# Mutating a minibinder against an Xre family antitoxin

The target is the Xre family antitoxin component of a Bacillota toxin-antitoxin system.

Target sequence: MNKLLMRAEMMKYGDSQKDLATALGISLSRLNLKINGGADFRQAEILFIKDRYKLKPEEIDAIFFDEIVS

Starting binder, 91 residues: NKEKEKEEELEKIELLKKLLQFFGNRYLKALKEYKKKKKELHHHHHHHHHHDKEEIEEELEEIEEELENIAQFLADIAEEFREAVRRYLQA

Co-folded model of the target and the binder:
């Protein structure tokens, strides 16, 4: 996943990592693992994030599925 | 292939420019609000309205936190931008 784009969305909506972890119903350390690429987001978590940040299809692709490297 | 690598770096550079523009504008907006609230605090200081003063101080702290968060993110984006430009020039 693209960490920079995820941070951008979280900042646009005023979420800390703790805020998003709480909203997803997972621990802060579990969210950090997923953001850093150590675990995958579940489909339900991606849909929740889509609704929370009002993500368009191209934004979902860029954050979670885009292979633009960095 | 160097041409493909350069194209990929240009795509990253363009993305990072858009992020710098967006969050740079948000920073300037927050900074304008901060300056406005500081003037309000100075005005209330002269009029000795303690209740209003405390509320304004709380709002200033919130804006300072926002400014700090945006500034840190802009610094991170700028570092990524410099690295992408470096890779582009090497490709």

All structures and binding outcomes here are computed predictions, with no affinity measurements behind them.

## Outlying positions and the contacts with the target's first helix

If K4R+E62Q+E79V were made, changing binder residues that have no steady target contact, would predicted binding suffer?

No, it would improve, and this mutant becomes the reference. The new side chains also stay clear of the target, although binder L15 now reaches target V69. The contacts do not explain the gain.

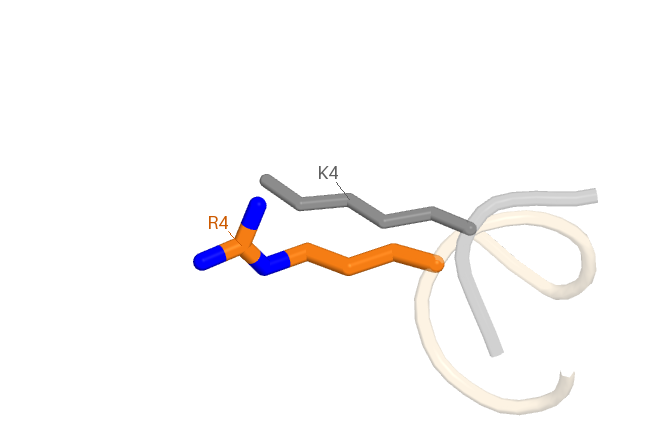
K4R, with no target residue close enough to draw; in the close-ups, old side chains are gray, new ones orange and target residues blue. Here and below, any dashes link polar atoms that lie close in one sampled model; the discussion ignores those that don't recur across predictions.

Binder F22, in helix 1, rests against target K12, while F73, in helix 2, covers target L4, R7, A8 and M11. Could F22I+F73H give a tighter predicted hold?

No, a far looser one, and the binder cannot be placed reliably. A polar histidine may suit this largely nonpolar patch poorly, or losing the ring at 22 may be the problem.

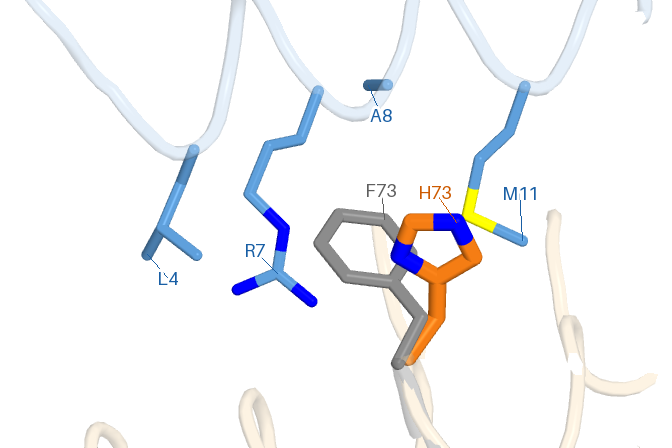
F73H beside target L4, R7, A8 and M11, with the mutant laid onto the reference pose.

Is E8R+F73L a tighter or a looser binder in the model? It replaces the same F73, along with binder E8, which has no steady contact.

Far tighter, and it becomes the reference. The pose shifts: L73 sits against target A8 and M11, and R8 grazes target D61. Binder K12 forms a salt bridge with target D66, binder L15 and L19 reach target E59 and A8 respectively, and the contacts with target V69 disappear. A smaller hydrophobe may let the helices settle differently, and arginine should suit the acidic surface near D61, but neither mutation can be credited alone.

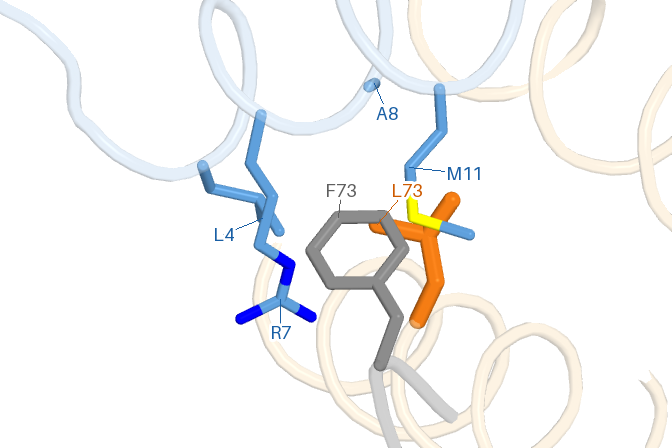
F73L beside target L4, R7, A8 and M11.

Binder F22 leans on target K12, F23 spans target A8, M11 and K12, and binder I63 has no steady partner. Does F22K+F23V+I63A do anything to predicted binding?

Yes, it weakens it greatly, leaving no dependable pose. Removing both rings probably strips away much of the nonpolar contact, and a lysine at 22 could repel target K12.

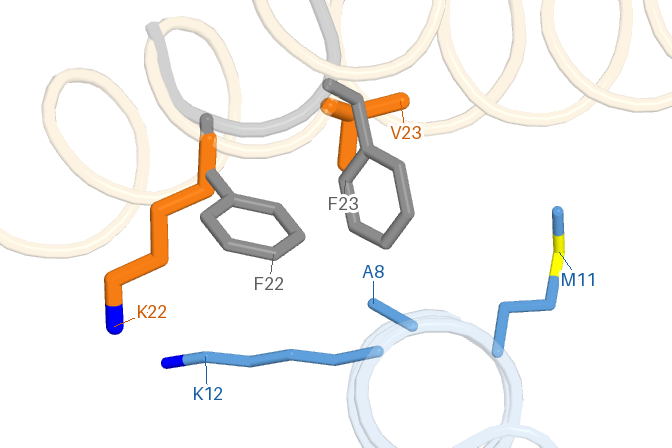
F22K+F23V beside target A8, M11 and K12, with the mutant laid onto the reference pose.

## The target's leucines and acidic surface

Does L16I+I77L improve modelled complementarity, given that binder L16 only brushes target L5 and I77 lies against target L4?

Yes, predicted binding improves, and both mutations are carried forward. Each position keeps its partner. Elsewhere, binder E11 meets target E58, binder L15 meets target I63, and binder K18 comes near the like-charged target K56. The change in branching may subtly adjust how the helices sit.

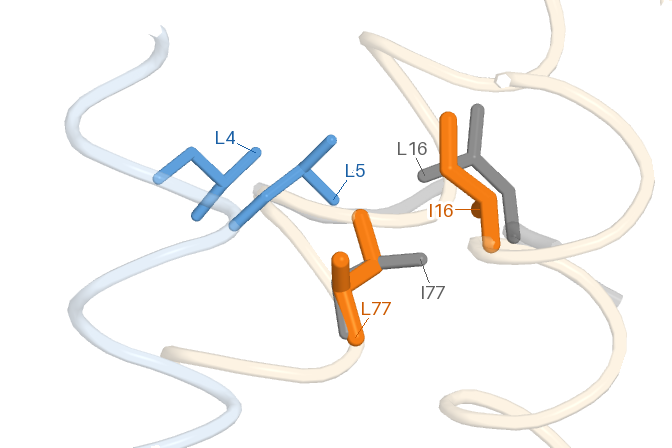
L16I+I77L beside target L4 and L5.

Binder E11 touches target E58 and lies close to another negative charge, target D61, while binder V85 has no steady contact. Does E11H+V85I weaken or strengthen the predicted association?

It strengthens it, making this the new reference. H11 keeps the contact with E58 and hydrogen bonds to D61, and binder R8 now lies along target D61, F65 and D66. Trading charge repulsion for a hydrogen bond is a plausible cause, though I85, still away from the target, could contribute indirectly.

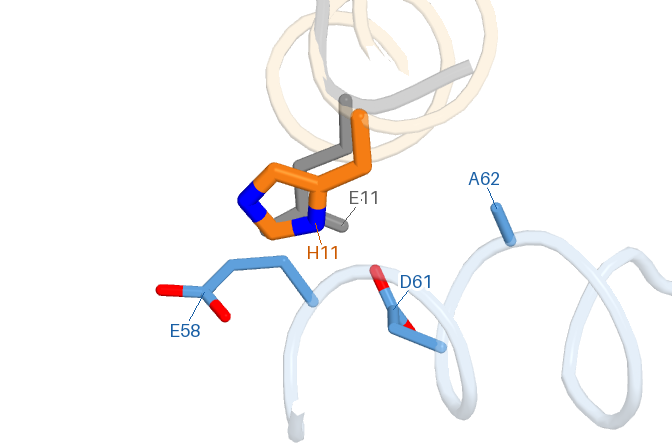
E11H beside target E58, D61 and A62.

## Around target M11 and K12

If A30I+H49G were made, at binder positions in helix 1 and the loop that lack steady target contacts, would predicted binding suffer?

No, it would hold steady, and the reference stays. Neither new residue engages the target, which probably explains the indifference.

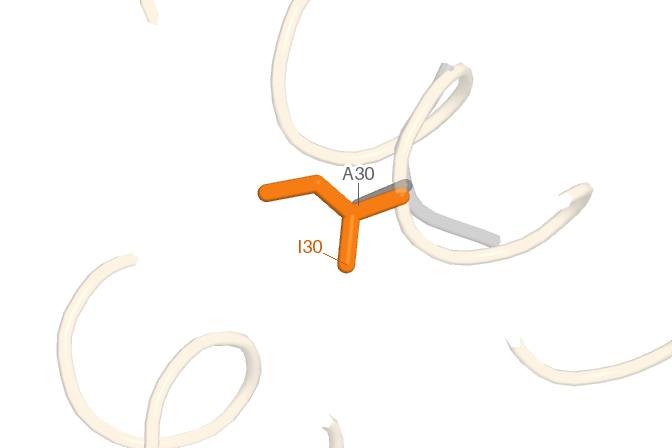
A30I, with no target residue close enough to draw.

Could F23I+E66M tighten the predicted hold? Binder F23 covers target A8, M11 and K12, whereas binder E66 has no steady partner.

No, the hold is looser. I23 reaches A8 and M11 but not K12, and M66 finds no partner. Helix 2 picks up contacts, including binder I70 with target M11, but binder R8 slips from target D61 and F65, and binder H11 loses its hydrogen bond. The shorter side chain may tilt the binder away from the acidic surface.

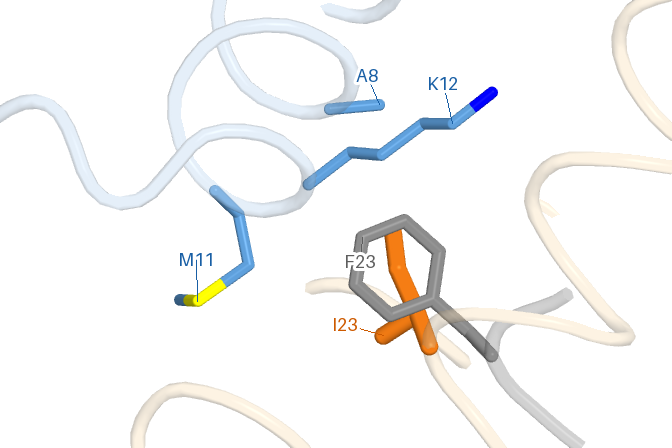
F23I beside target A8, M11 and K12.

Binder D76 touches target L4 and forms a salt bridge with target R7. Combining its mutation with the same change at F23, is F23I+D76E predicted to bind more tightly or more loosely than the reference?

More loosely. E76 preserves both interactions, but I23 touches only target A8, and binder R8 and H11 suffer the same losses as before. The repeated pattern points toward F23I.

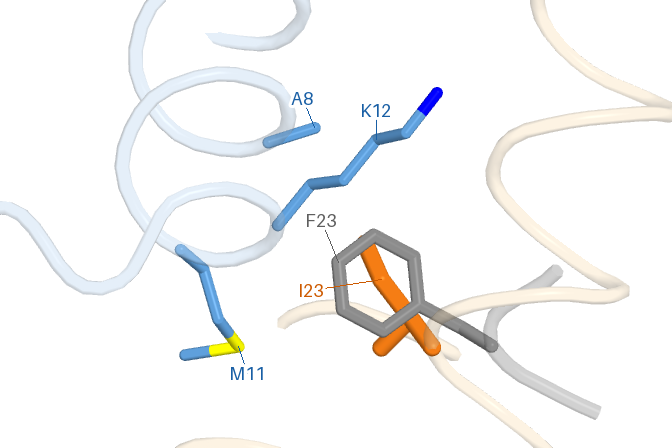
F23I beside target A8, M11 and K12.

Binder K18 forms a salt bridge with target E59 while sitting near target K56. Does K18T+F23I, again removing the ring over target A8, M11 and K12, affect predicted binding?

Yes, it weakens it sharply. T18 merely skims target K12, I23 retains only target M11, and binder R8 comes away from target D61, F65 and D66. Losing the salt bridge probably compounds the cost of losing the ring.

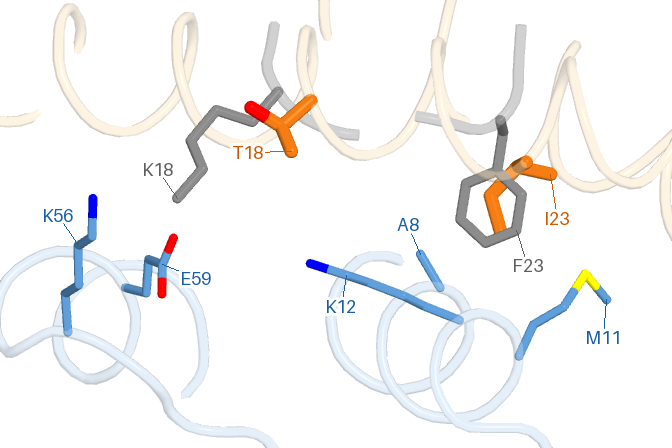
K18T+F23I beside target A8, M11, K12, K56 and E59.

Does N1S+R26Q+A30I improve modelled complementarity? Of these binder residues, only R26 steadily engages the target, hydrogen bonding to the backbone of M11 and K12.

No, predicted binding is about unchanged, and the reference stands. None of the new residues makes a steady contact. The R26 hydrogen bonds therefore look dispensable, perhaps because water serves these backbone groups nearly as well.

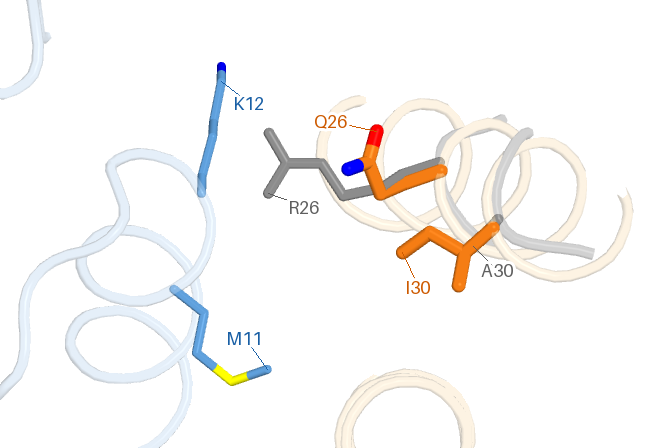
R26Q+A30I, shown with target M11 and K12.

## The contact face of binder helix 1

Binder R8 lies along target D61, F65 and D66, with a salt bridge to D61 and a hydrogen bond to the F65 backbone. Binder E80 touches target L4. Does R8H+E80I weaken or strengthen the predicted association?

It does neither, so the reference is kept. H8 hydrogen bonds to both aspartates, and I80 touches target L4 and L5, while binder L15 and I16 lose L5. The new interactions seem to balance those given up.

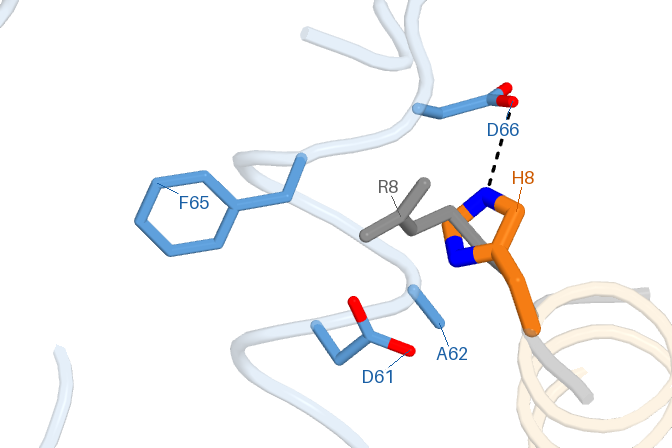
R8H beside target D61, A62, F65 and D66.

Binder K12 touches target A62 and forms a salt bridge with target D66, and binder L15 nestles among target L5, E59 and I63. If K12A+L15H were made, would predicted binding suffer?

Yes, severely. A12 has no steady contact. H15 keeps the leucine's neighbors and adds a hydrogen bond to target E9, but binder R8 and H11 both lose interactions with target D61. The missing salt bridge and a polar ring between nonpolar side chains are both plausible causes.

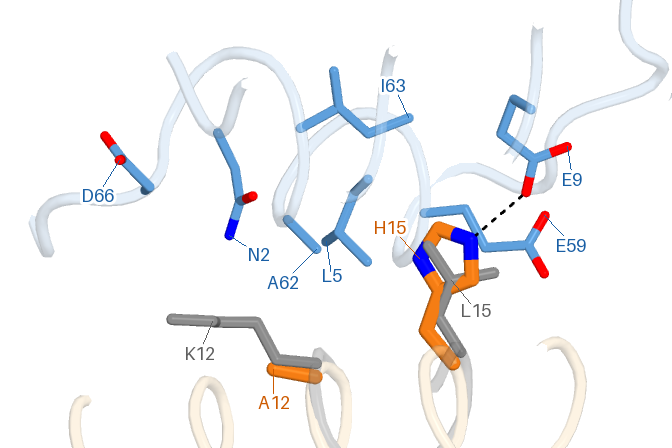
K12A+L15H beside target N2, L5, E9, E59, A62, I63 and D66.

Could F23I+R26Q+A30I give a tighter predicted hold? It replaces the binder's ring over target A8, M11 and K12, the arginine bonded to the backbone there, and an alanine without steady contacts.

No, a looser one. I23 loses target K12, which Q26 only grazes, and binder R8 and H11 again loosen their grip on the acidic surface. Since R26Q and A30I were tolerated together alongside N1S, this is the clearest evidence against F23I.

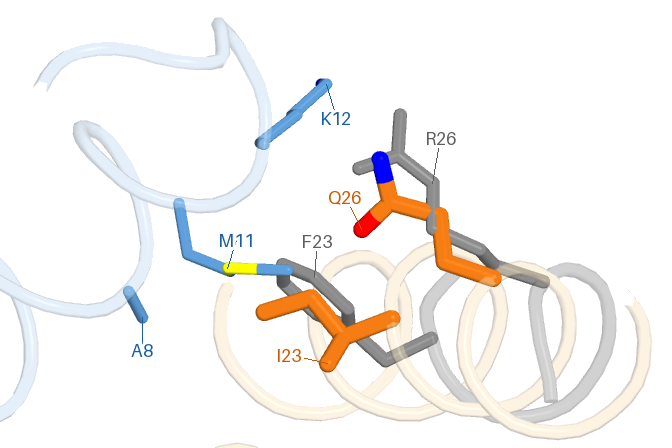
F23I+R26Q beside target A8, M11 and K12.

Binder H11 touches target E58 and hydrogen bonds to D61, while binder F23 and L73 share target A8 and M11, with F23 also reaching target K12. Is H11N+F23W+L73I predicted to be tighter or looser than the reference?

Far looser. N11 reproduces the histidine's contacts, but neither W23 nor I73 touches target A8. Binder R8 also leaves target D66, and binder R26 loses its backbone bonds. The bulkier ring and β-branched isoleucine may fit badly around the small alanine, though their effects cannot be separated.

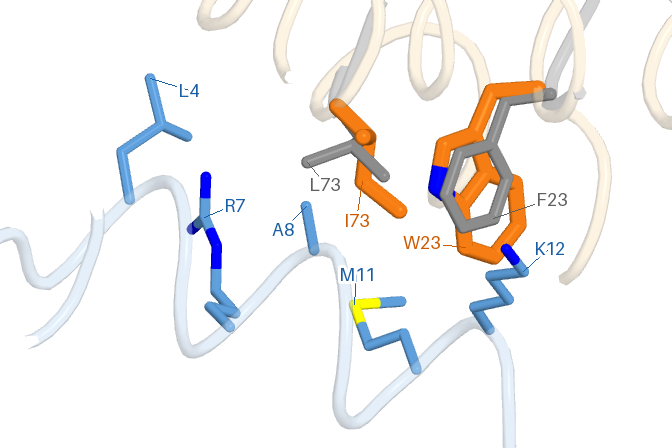
F23W+L73I beside target L4, R7, A8, M11 and K12.

Does L15K+K18I+R26M do anything to predicted binding? In the reference, binder L15 contacts target L5, E59 and I63, K18 pairs with target E59, and R26 bonds to the target backbone.

Yes, it weakens it. K15 forms salt bridges with target E9 and E59, but gives up L5 and I63 and sits near the positive target K12. I18 and M26 make no steady contacts, and binder H11 loses its hydrogen bond. The new charge pairs apparently cannot repay the lost interactions.

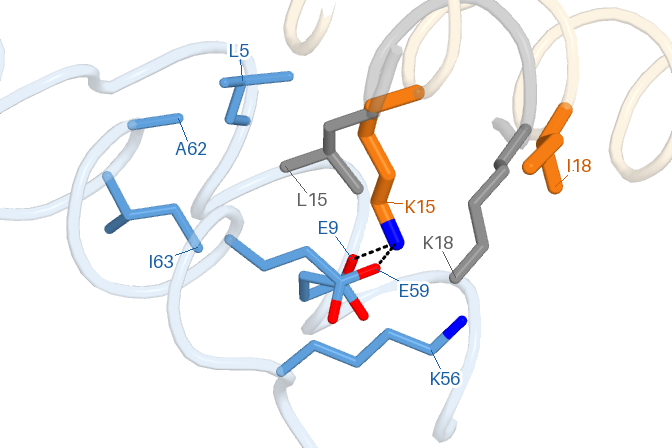
L15K+K18I beside target L5, E9, K56, E59, A62 and I63.

## Where both binder helices meet the target's first helix

Binder F23 lies over target A8, M11 and K12, and binder L77 rests on target L4. Does F23Y+L77V improve modelled complementarity?

No, predicted binding worsens. Y23 hydrogen bonds to the backbone of target A8 and K12 but loses the nonpolar contact with A8, and binder R26 loses its bond to target M11. V77 still touches L4. The hydroxyl may displace the ring, or valine may cover L4 less well.

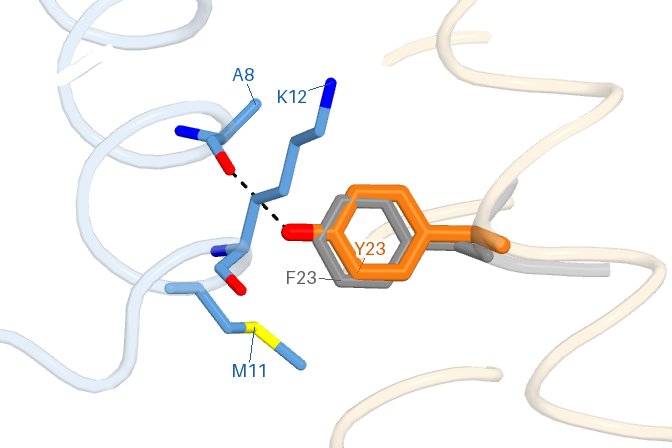
F23Y beside target A8, M11 and K12.

Binder N69 just brushes target M11, and binder L73 contacts target A8 and M11. Does N69Y+L73M weaken or strengthen the predicted association?

It does neither, and the reference remains. Y69 settles against M11, and M73 keeps both partners while reaching target R7, although binder L15 loses target L5. Flexible methionine seems an acceptable substitute for leucine here.

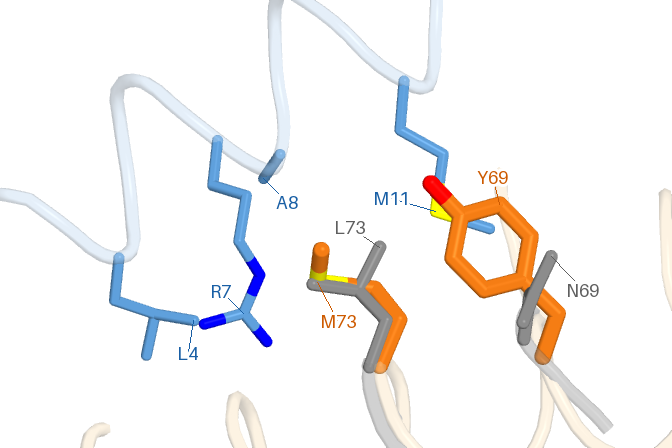
N69Y+L73M beside target L4, R7, A8 and M11.

## What the target wants from a binder

The best design is the reference established by E11H+V85I. It carries K4R+E8R+E11H+L16I+E62Q+F73L+I77L+E79V+V85I, has a confidently modelled interface, and is predicted to bind far better than the starting binder.

Its sequence: NKEREKERELHKIELIKKLLQFFGNRYLKALKEYKKKKKELHHHHHHHHHHDKEEIEEELEQIEEELENIAQLLADLAVEFREAIRRYLQA

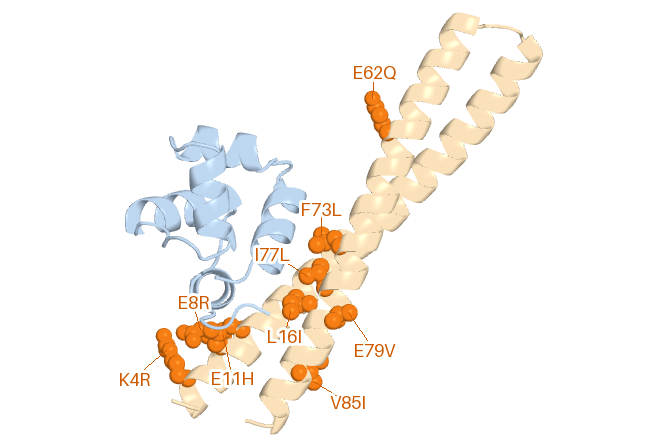
The whole final complex, with the target pale blue, the binder pale orange and side chains that differ from the start as orange spheres.

Over the target's first helix, the predictions favor a close-fitting nonpolar surface. That means phenylalanine at binder 23 and probably 22, leucine or methionine at 73, L19 against target A8, L77 against target L4, and L15 and I16 against target L5. An acidic residue at binder 76 pairs with target R7.

Along the target's acidic stretch, they favor positive charges and hydrogen bond donors: arginine or histidine at binder 8, histidine at 11, and lysines at 12 and 18 facing target D66 and E59. Binder positions 26, 30 and 49 appear more forgiving.

Above all, the predictions argue against replacing F23, since every mutant that did so fared worse. With less certainty, because the mutations came in groups, they also discourage polar residues at binder 15, histidine or isoleucine at 73, acidic residues at 8 and 11, and removal of the lysines at 12 and 18.